The target is the PTS EIIA type-2 domain-containing protein from Lentilactobacillus.

Target sequence: MKLMNEDSVIFAEKQYTKRELFESVCNQLAKSRVLSDASEVVKQLLEREEISDTRIDDLIAMPHCESSAVIFPKIILVNCRKFPIFWDHDVMVTGIVFLFIPTSDSDEIKEIPHFVKKLADPNVTKELFESNNRTQFIADVHLFERR

Starting binder sequence: MSEREERERERENLRRFLRWIRRQIEDLLEYLARRAGSSPPERRRRVRRLRERGEEVIEELIREDEDIGRAVRFLARLERALREELEELS

In silico complex, binder last:
Amino acid sequence: MKLMNEDSVIFAEKQYTKRELFESVCNQLAKSRVLSDASEVVKQLLEREEISDTRIDDLIAMPHCESSAVIFPKIILVNCRKFPIFWDHDVMVTGIVFLFIPTSDSDEIKEIPHFVKKLADPNVTKELFESNNRTQFIADVHLFERR
Amino acid sequence: MSEREERERERENLRRFLRWIRRQIEDLLEYLARRAGSSPPERRRRVRRLRERGEEVIEELIREDEDIGRAVRFLARLERALREELEELS
């Protein structure tokens, strides 16, 4: 299972709460058998968010979890520029990077550091998450992957 | 862009991500320490050992900065330990 594929790229076309987004993403991943239990992973993601802020910069959040319910490591990119998501008290985000980490080791986990290192570039995240169009966002992610 | 400039940019990007990992680790360790304050001695010792290991990992991340795979795996290990300790504390 590839760490990231076409199903890993989501452009939000409606307003979500944080919980609704977590549910939508995790249900999708359960259907594709990346997760064995969507509701358990949603619970774990929310429990982590209650401990402290997972934002990597002002507008980009990186919710993450390690779980036995994660079958394959996965990264999901969500562009929510059109409908920013309330992330904390007074803070809205326009980009979200999910990290799903299994409890067992796998060759695919070794790719996470390479991918995340590229995402730590603020110029890359600005290009990806300032897109206000689904087609443009998907094209930008494809270009980013080739870098 | 020259190869030198590209390598310098990659190092800065790596350091930015390592600072984020460090924050996640520190926040989880602080939370675990607060929750374990009233726990039986064995659990308090287990949490203390996690704190000590986490401080070592954070120091390594600051000095080395070249292999974030270790940092990601340690963060995952801490999140697993968090769930286990919270389940035992509840």

All structures and effects on binding described here are computed predictions, not experimental measurements.

## Design 1: R9M

The R9M variant's predicted grip on the target is about as tight as that of the starting design. Arg9, in the binder's first helix, forms a salt bridge with the target's Asp121, whereas the uncharged methionine only grazes that residue. The bridge therefore seems to contribute little, as is common for ion pairs exposed to water. The replacement is not kept.

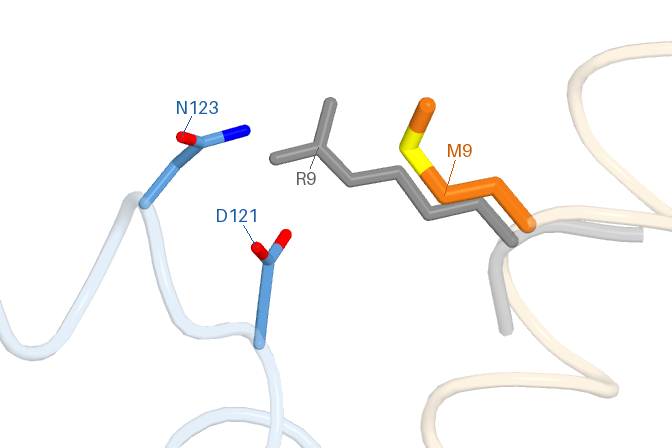
R9M near the target's Asp121 and Asn123, with the old side chain in gray, the new one in orange and target residues in blue. In every panel, a dashed line is a polar contact in that particular model; some don't hold up in repeat predictions, and the text doesn't count them.

## Design 2: R73I

Once R73I is made, the modelled interaction with the target is strengthened. Arg73, in the binder's third helix, has no stable contact with the target, but isoleucine settles against the target's Ile101, Ile112 and Pro113. A branched hydrocarbon suits this nonpolar patch, and covering it probably explains the gain, although contacts around the binder's Phe17, Trp20 and Gln24 also shift. This becomes the best design so far.

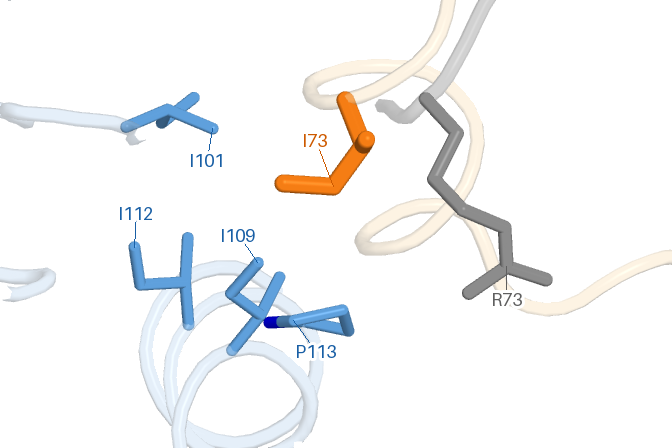
R73I with the target's Ile101, Ile109, Ile112 and Pro113.

## Design 3: N13Q

Consider N13Q, which is predicted to hurt binding. Asn13 in the binder's first helix rests against the target's Ala120 and Asp121. Glutamine carries the same amide on a longer chain and meets Pro122 instead, while the binder's Arg70 loses contact with the target's Pro113. The extra length may fit this site poorly, and Asn13 is retained.

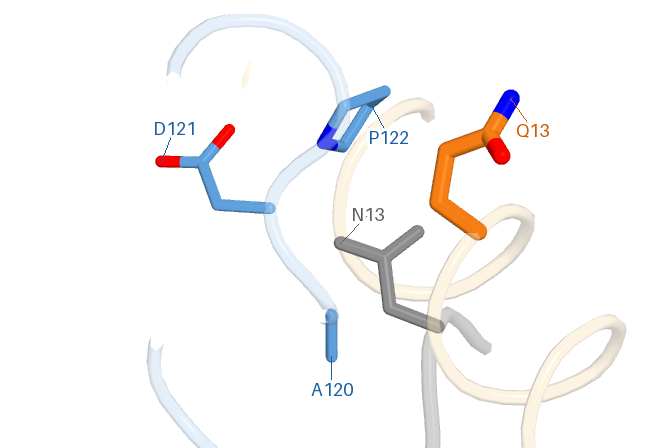
N13Q with the target's Ala120, Asp121 and Pro122.

## Design 4: N13L and R80E

With N13L and R80E together, the expected grip on the target is far looser than that of the best design so far. Beforehand, the binder's Asn13 touches the target's Ala120 and Asp121, and Arg80, in the third helix, lies against the target's Thr103 and forms a salt bridge with Glu66. The variant cannot be placed reliably on the target, so its new contacts are unknown. Putting an acid near Glu66 is a plausible cause, but this design alone cannot separate the two replacements. Neither is kept.

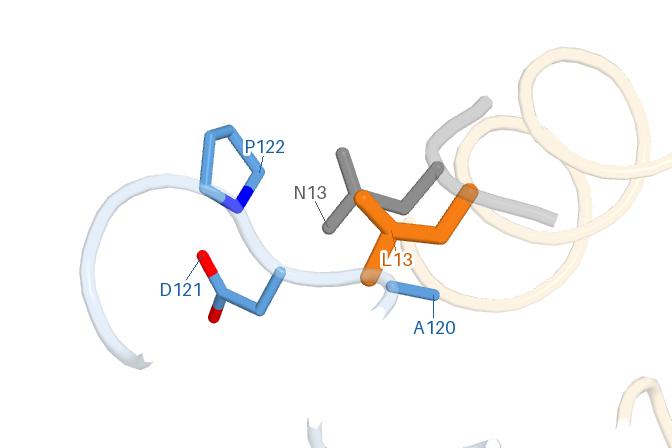
N13L with the target's Ala120, Asp121 and Pro122.

## Design 5: I73V

Once I73V is made, the predicted interaction is undermined. Valine at binder position 73 touches the target's Ile109 but gives up isoleucine's contacts with Ile101, Ile112 and Pro113. Hydrogen bonds from the binder's Asp27 and Arg83 to the target's Ser52 and Gln44, respectively, also disappear. Since isoleucine outperforms both arginine and valine, the patch appears to favor a nonpolar side chain with sufficient reach. Ile73 stays.

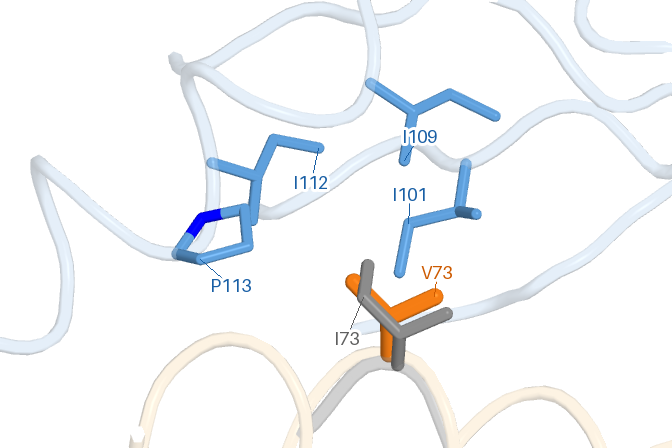
I73V with the target's Ile101, Ile109, Ile112 and Pro113.

## Design 6: E79K

The next replacement, E79K, hurts binding in the model. Glu79, in the binder's third helix, forms a salt bridge with the target's Arg48 and a hydrogen bond with His64. Lysine finds a different partner in the target's Glu47 and lies against Ile51, but it abandons His64 and brings a positive charge alongside Arg48. The binder's Arg83 also trades its hydrogen bonds for a salt bridge with the target's Glu40. These new pairings apparently cannot make up for a well-placed carboxylate, and Glu79 is retained.

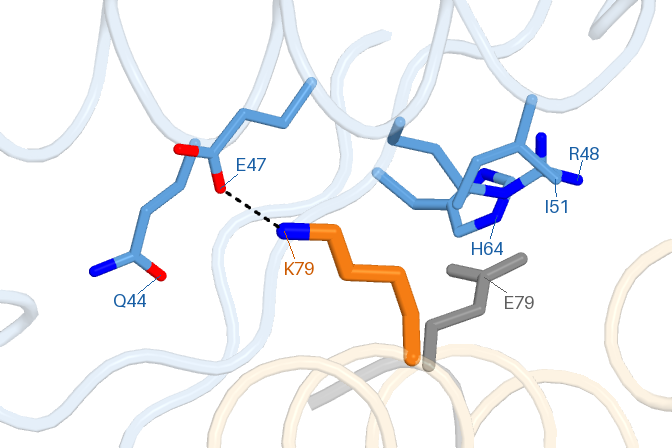
E79K with the target's Gln44, Glu47, Arg48, Ile51 and His64.

## Design 7: E87Q

The E87Q variant's computed grip is no tighter or looser than before. Near the end of the binder's third helix, Glu87 pairs with the target's Lys43 but also sits close to the negatively charged Glu40. Neutral glutamine makes no lasting contact. Attraction and repulsion may roughly cancel when removed together, or both may simply be weak. The best design so far is unchanged.

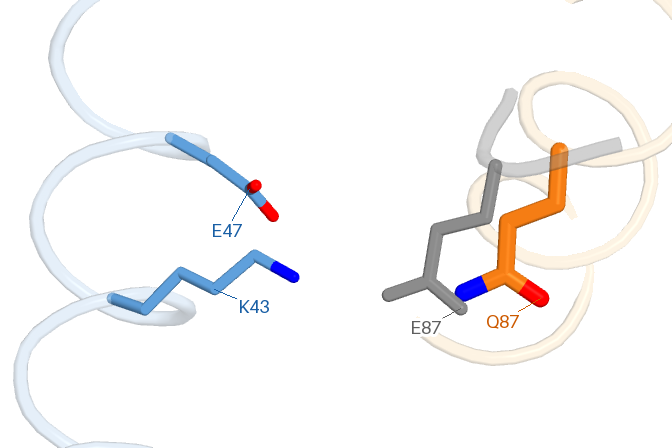
E87Q with the target's Lys43 and Glu47.

## Design 8: R80E

Once R80E is made on its own, the modelled interaction is severely undermined. The binder's Arg80 salt bridge with the target's Glu66 is lost, as is the contact with Thr103, and glutamate only brushes Gln44 and Glu66. The nearby binder residue Arg83 loses its hydrogen bonds too. Reversing the charge probably turns attraction to Glu66 into repulsion and unsettles the surrounding network. R80E is thus sufficient for a large loss like that of design 4, which leaves the effect of N13L unresolved. Arg80 stays.

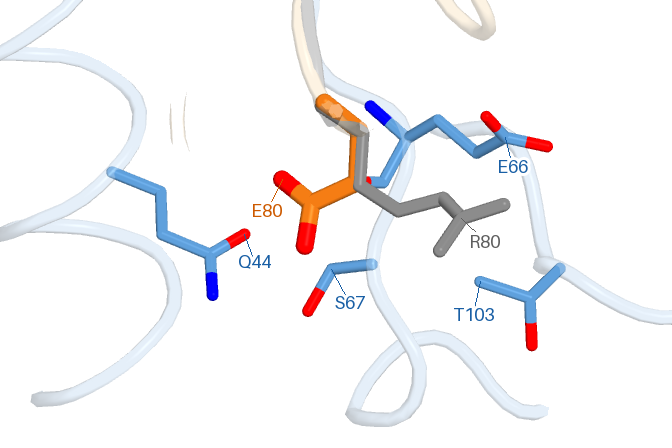
R80E with the target's Gln44, Glu66, Ser67 and Thr103.

## Design 9: R83L

Turning to R83L, the prediction is that it hurts binding. Arg83, about one helical turn beyond Arg80 in the binder, hydrogen-bonds to the target's Gln44 and to the backbone of Glu66. Leucine reaches the target's Ile51, but its side chain cannot donate hydrogen bonds. The nonpolar contact seems a poor exchange for these polar links, and the replacement is set aside.

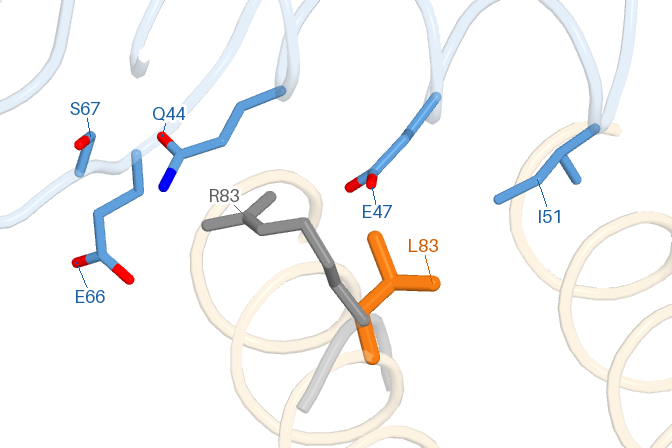
R83L with the target's Gln44, Glu47, Ile51, Glu66 and Ser67.

## Design 10: W20R

The W20R variant's predicted grip is tighter than before. Trp20, in the binder's first helix, lies against the target's Thr54, Arg55, Ile56 and Met62 and hydrogen-bonds to the backbone of Arg55. Arginine keeps the Ile56 contact, reaches Asp57 and forms a salt bridge with Asp58, despite approaching the like charge of Arg55. Meanwhile, the binder's Phe17 gains contact with the target's Leu119, and the binder's Gln24 with Thr54. A slimmer, more polar side chain may suit this charged loop or let the helix settle differently. This becomes the best design so far.

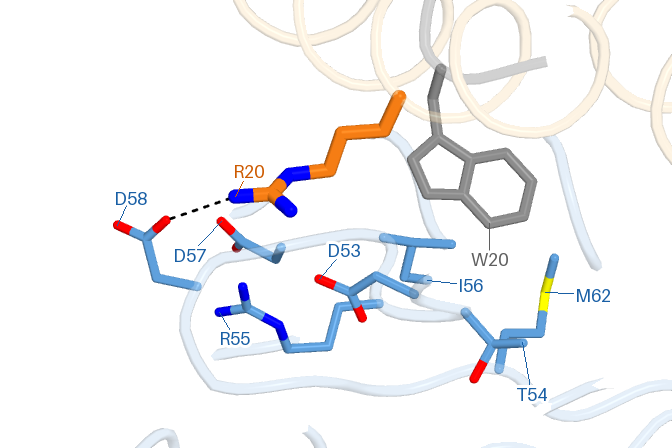
W20R with the target's loop from Asp53 to Asp58, and Met62.

## Design 11: D27H

Once D27H is made, the expected interaction is essentially preserved. Asp27 in the binder's first helix touches the target's Ser52, having lost its hydrogen bond to that residue with W20R, and histidine touches the same serine. This contact apparently does not depend on a negative charge. The replacement is not carried forward.

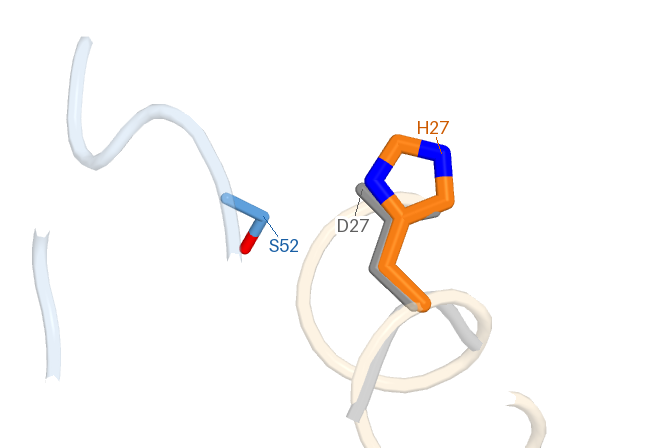
D27H with the target's Ser52.

## Design 12: R20H

Consider R20H, which leaves predicted binding about the same. Histidine at binder position 20 gives up the salt bridge with the target's Asp58 but retains Ile56 and hydrogen-bonds to the backbone of Arg55. The binder's Arg16 gains a salt bridge with the target's Asp57, and the binder's Arg23 gains hydrogen bonds to Ser52 and the backbone of Asp53. The Asp58 bridge therefore seems replaceable, and what arginine and histidine share may matter more: both are smaller and more polar than tryptophan. Arg20 remains.

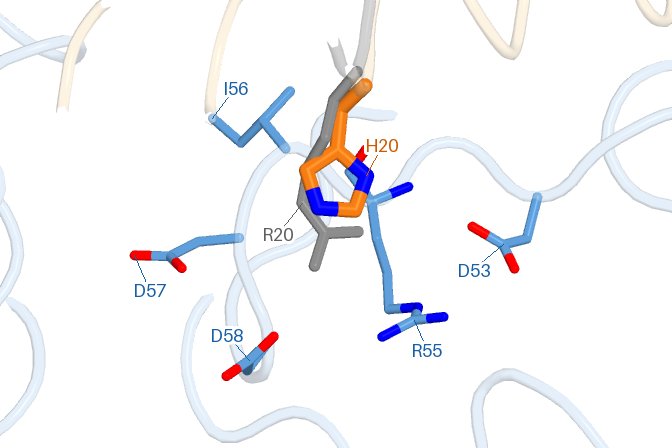
R20H with the target's Asp53, Arg55, Ile56, Asp57 and Asp58.

## Design 13: R16L

The R16L variant's modelled grip is much the same as before. In the best design so far, Arg16 of the binder's first helix only skims the target's Pro122, and leucine makes no persistent contact. There seems to be little to lose here, and the replacement is not adopted.

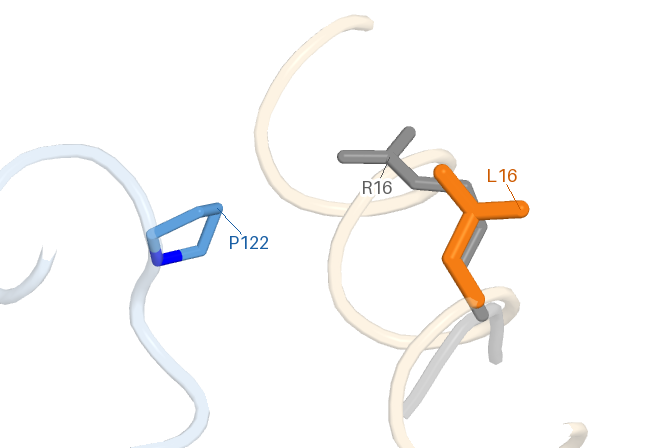
R16L with the target's Pro122.

## Design 14: L82V

Once L82V is made, the predicted interaction is strengthened. Leu82, in the binder's third helix, has only a glancing contact with the target's Ile51, and the shorter valine has no regular contact at all. Elsewhere, the binder's Leu28 loses touch with the target's Arg48. These contacts do not explain the improvement. The variant becomes the best design so far.

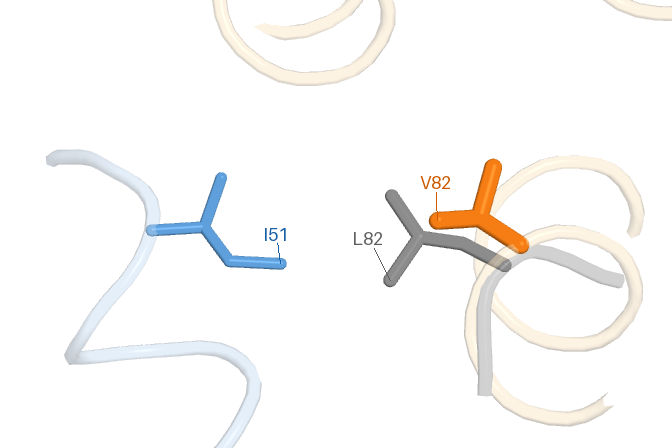
L82V with the target's Ile51.

## Design 15: F17M and I68V

The pair F17M and I68V helps binding, according to the model. In the binder's first helix, methionine keeps phenylalanine's contacts with the target's Ile56, Leu119 and Ala120 but loses Val116. In the third helix, valine rests against the target's Lys117, as isoleucine does. The binder's Asn13 regains the target's Ala120, while Ile73 loses Ile101. Less bulky nonpolar side chains may ease the fit, but the contacts offer no clear explanation, and neither replacement is tested alone. Both are carried forward in the new best design so far.

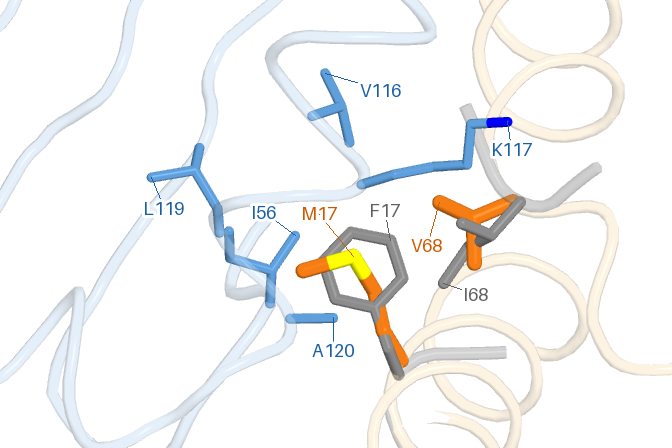
F17M and I68V with the target's Ile56, Val116, Lys117, Leu119 and Ala120.

## Design 16: E52R

The E52R variant's computed grip is essentially unchanged. Position 52 lies in the binder's second helix, where neither glutamate nor arginine engages the target consistently. Distance from the interface probably explains why this charge reversal is tolerated. The replacement is not kept.

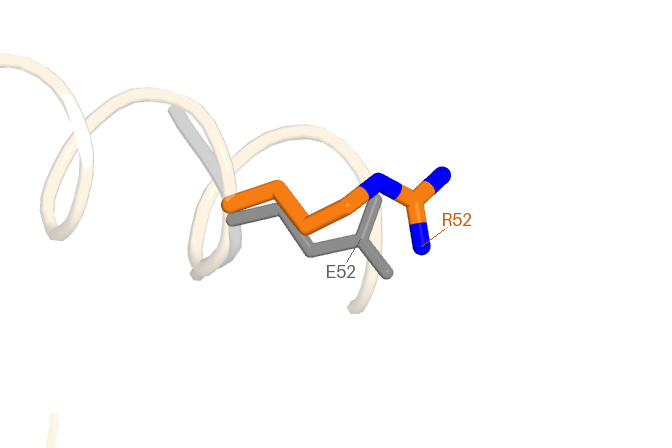
E52R, with no target residue close enough to be drawn.

## The final design and the target's preferences

The best design overall is design 15, which carries F17M, W20R, I68V, R73I and L82V. It is predicted to bind far better than the starting design, and its interface is modelled with confidence.

Final binder sequence: MSEREERERERENLRRMLRRIRRQIEDLLEYLARRAGSSPPERRRRVRRLRERGEEVIEELIREDEDVGRAVIFLARLERAVREELEELS

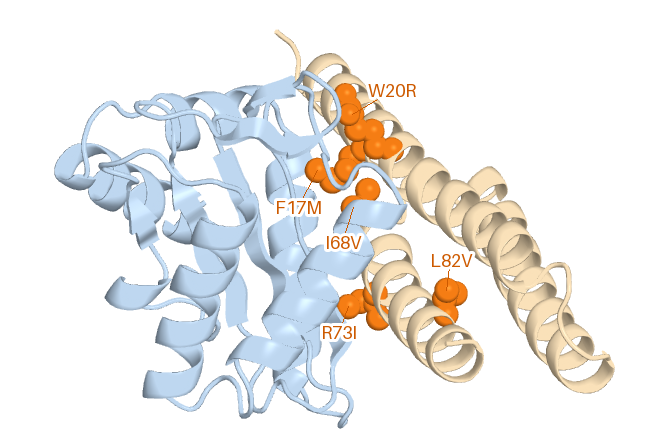
The final complex, with the target in pale blue, the binder in pale orange and side chains that differ from the start as orange spheres.

The predictions favor a binder whose third helix matches the target's charges. Binder position 79 prefers glutamate facing the target's Arg48 and His64, position 80 arginine facing Glu66, and position 83 arginine reaching Gln44 and the Glu66 backbone. On the same helix, position 73 prefers isoleucine against the nonpolar surface around the target's Pro113. Valine is favored over leucine at position 82, for reasons that remain unclear.

On the binder's first helix, the predictions favor arginine, or about equally histidine, at position 20 beside the target's Ile56 loop, and asparagine over glutamine at position 13. Methionine at 17 and valine at 68 are supported only as a pair. The binder's Gln24, which hydrogen-bonds to the target's Arg48 and loop backbone, and its Leu28 and Tyr31, which cover Ile51, also form part of the interface but are untested. Positions 9, 16, 27, 52 and 87 tolerate the replacements tried.

The changes to avoid, according to the predictions, are lengthening Asn13 to glutamine, shortening Ile73 to valine, exchanging Arg83 for leucine, and reversing the charge at position 79 or, above all, at position 80.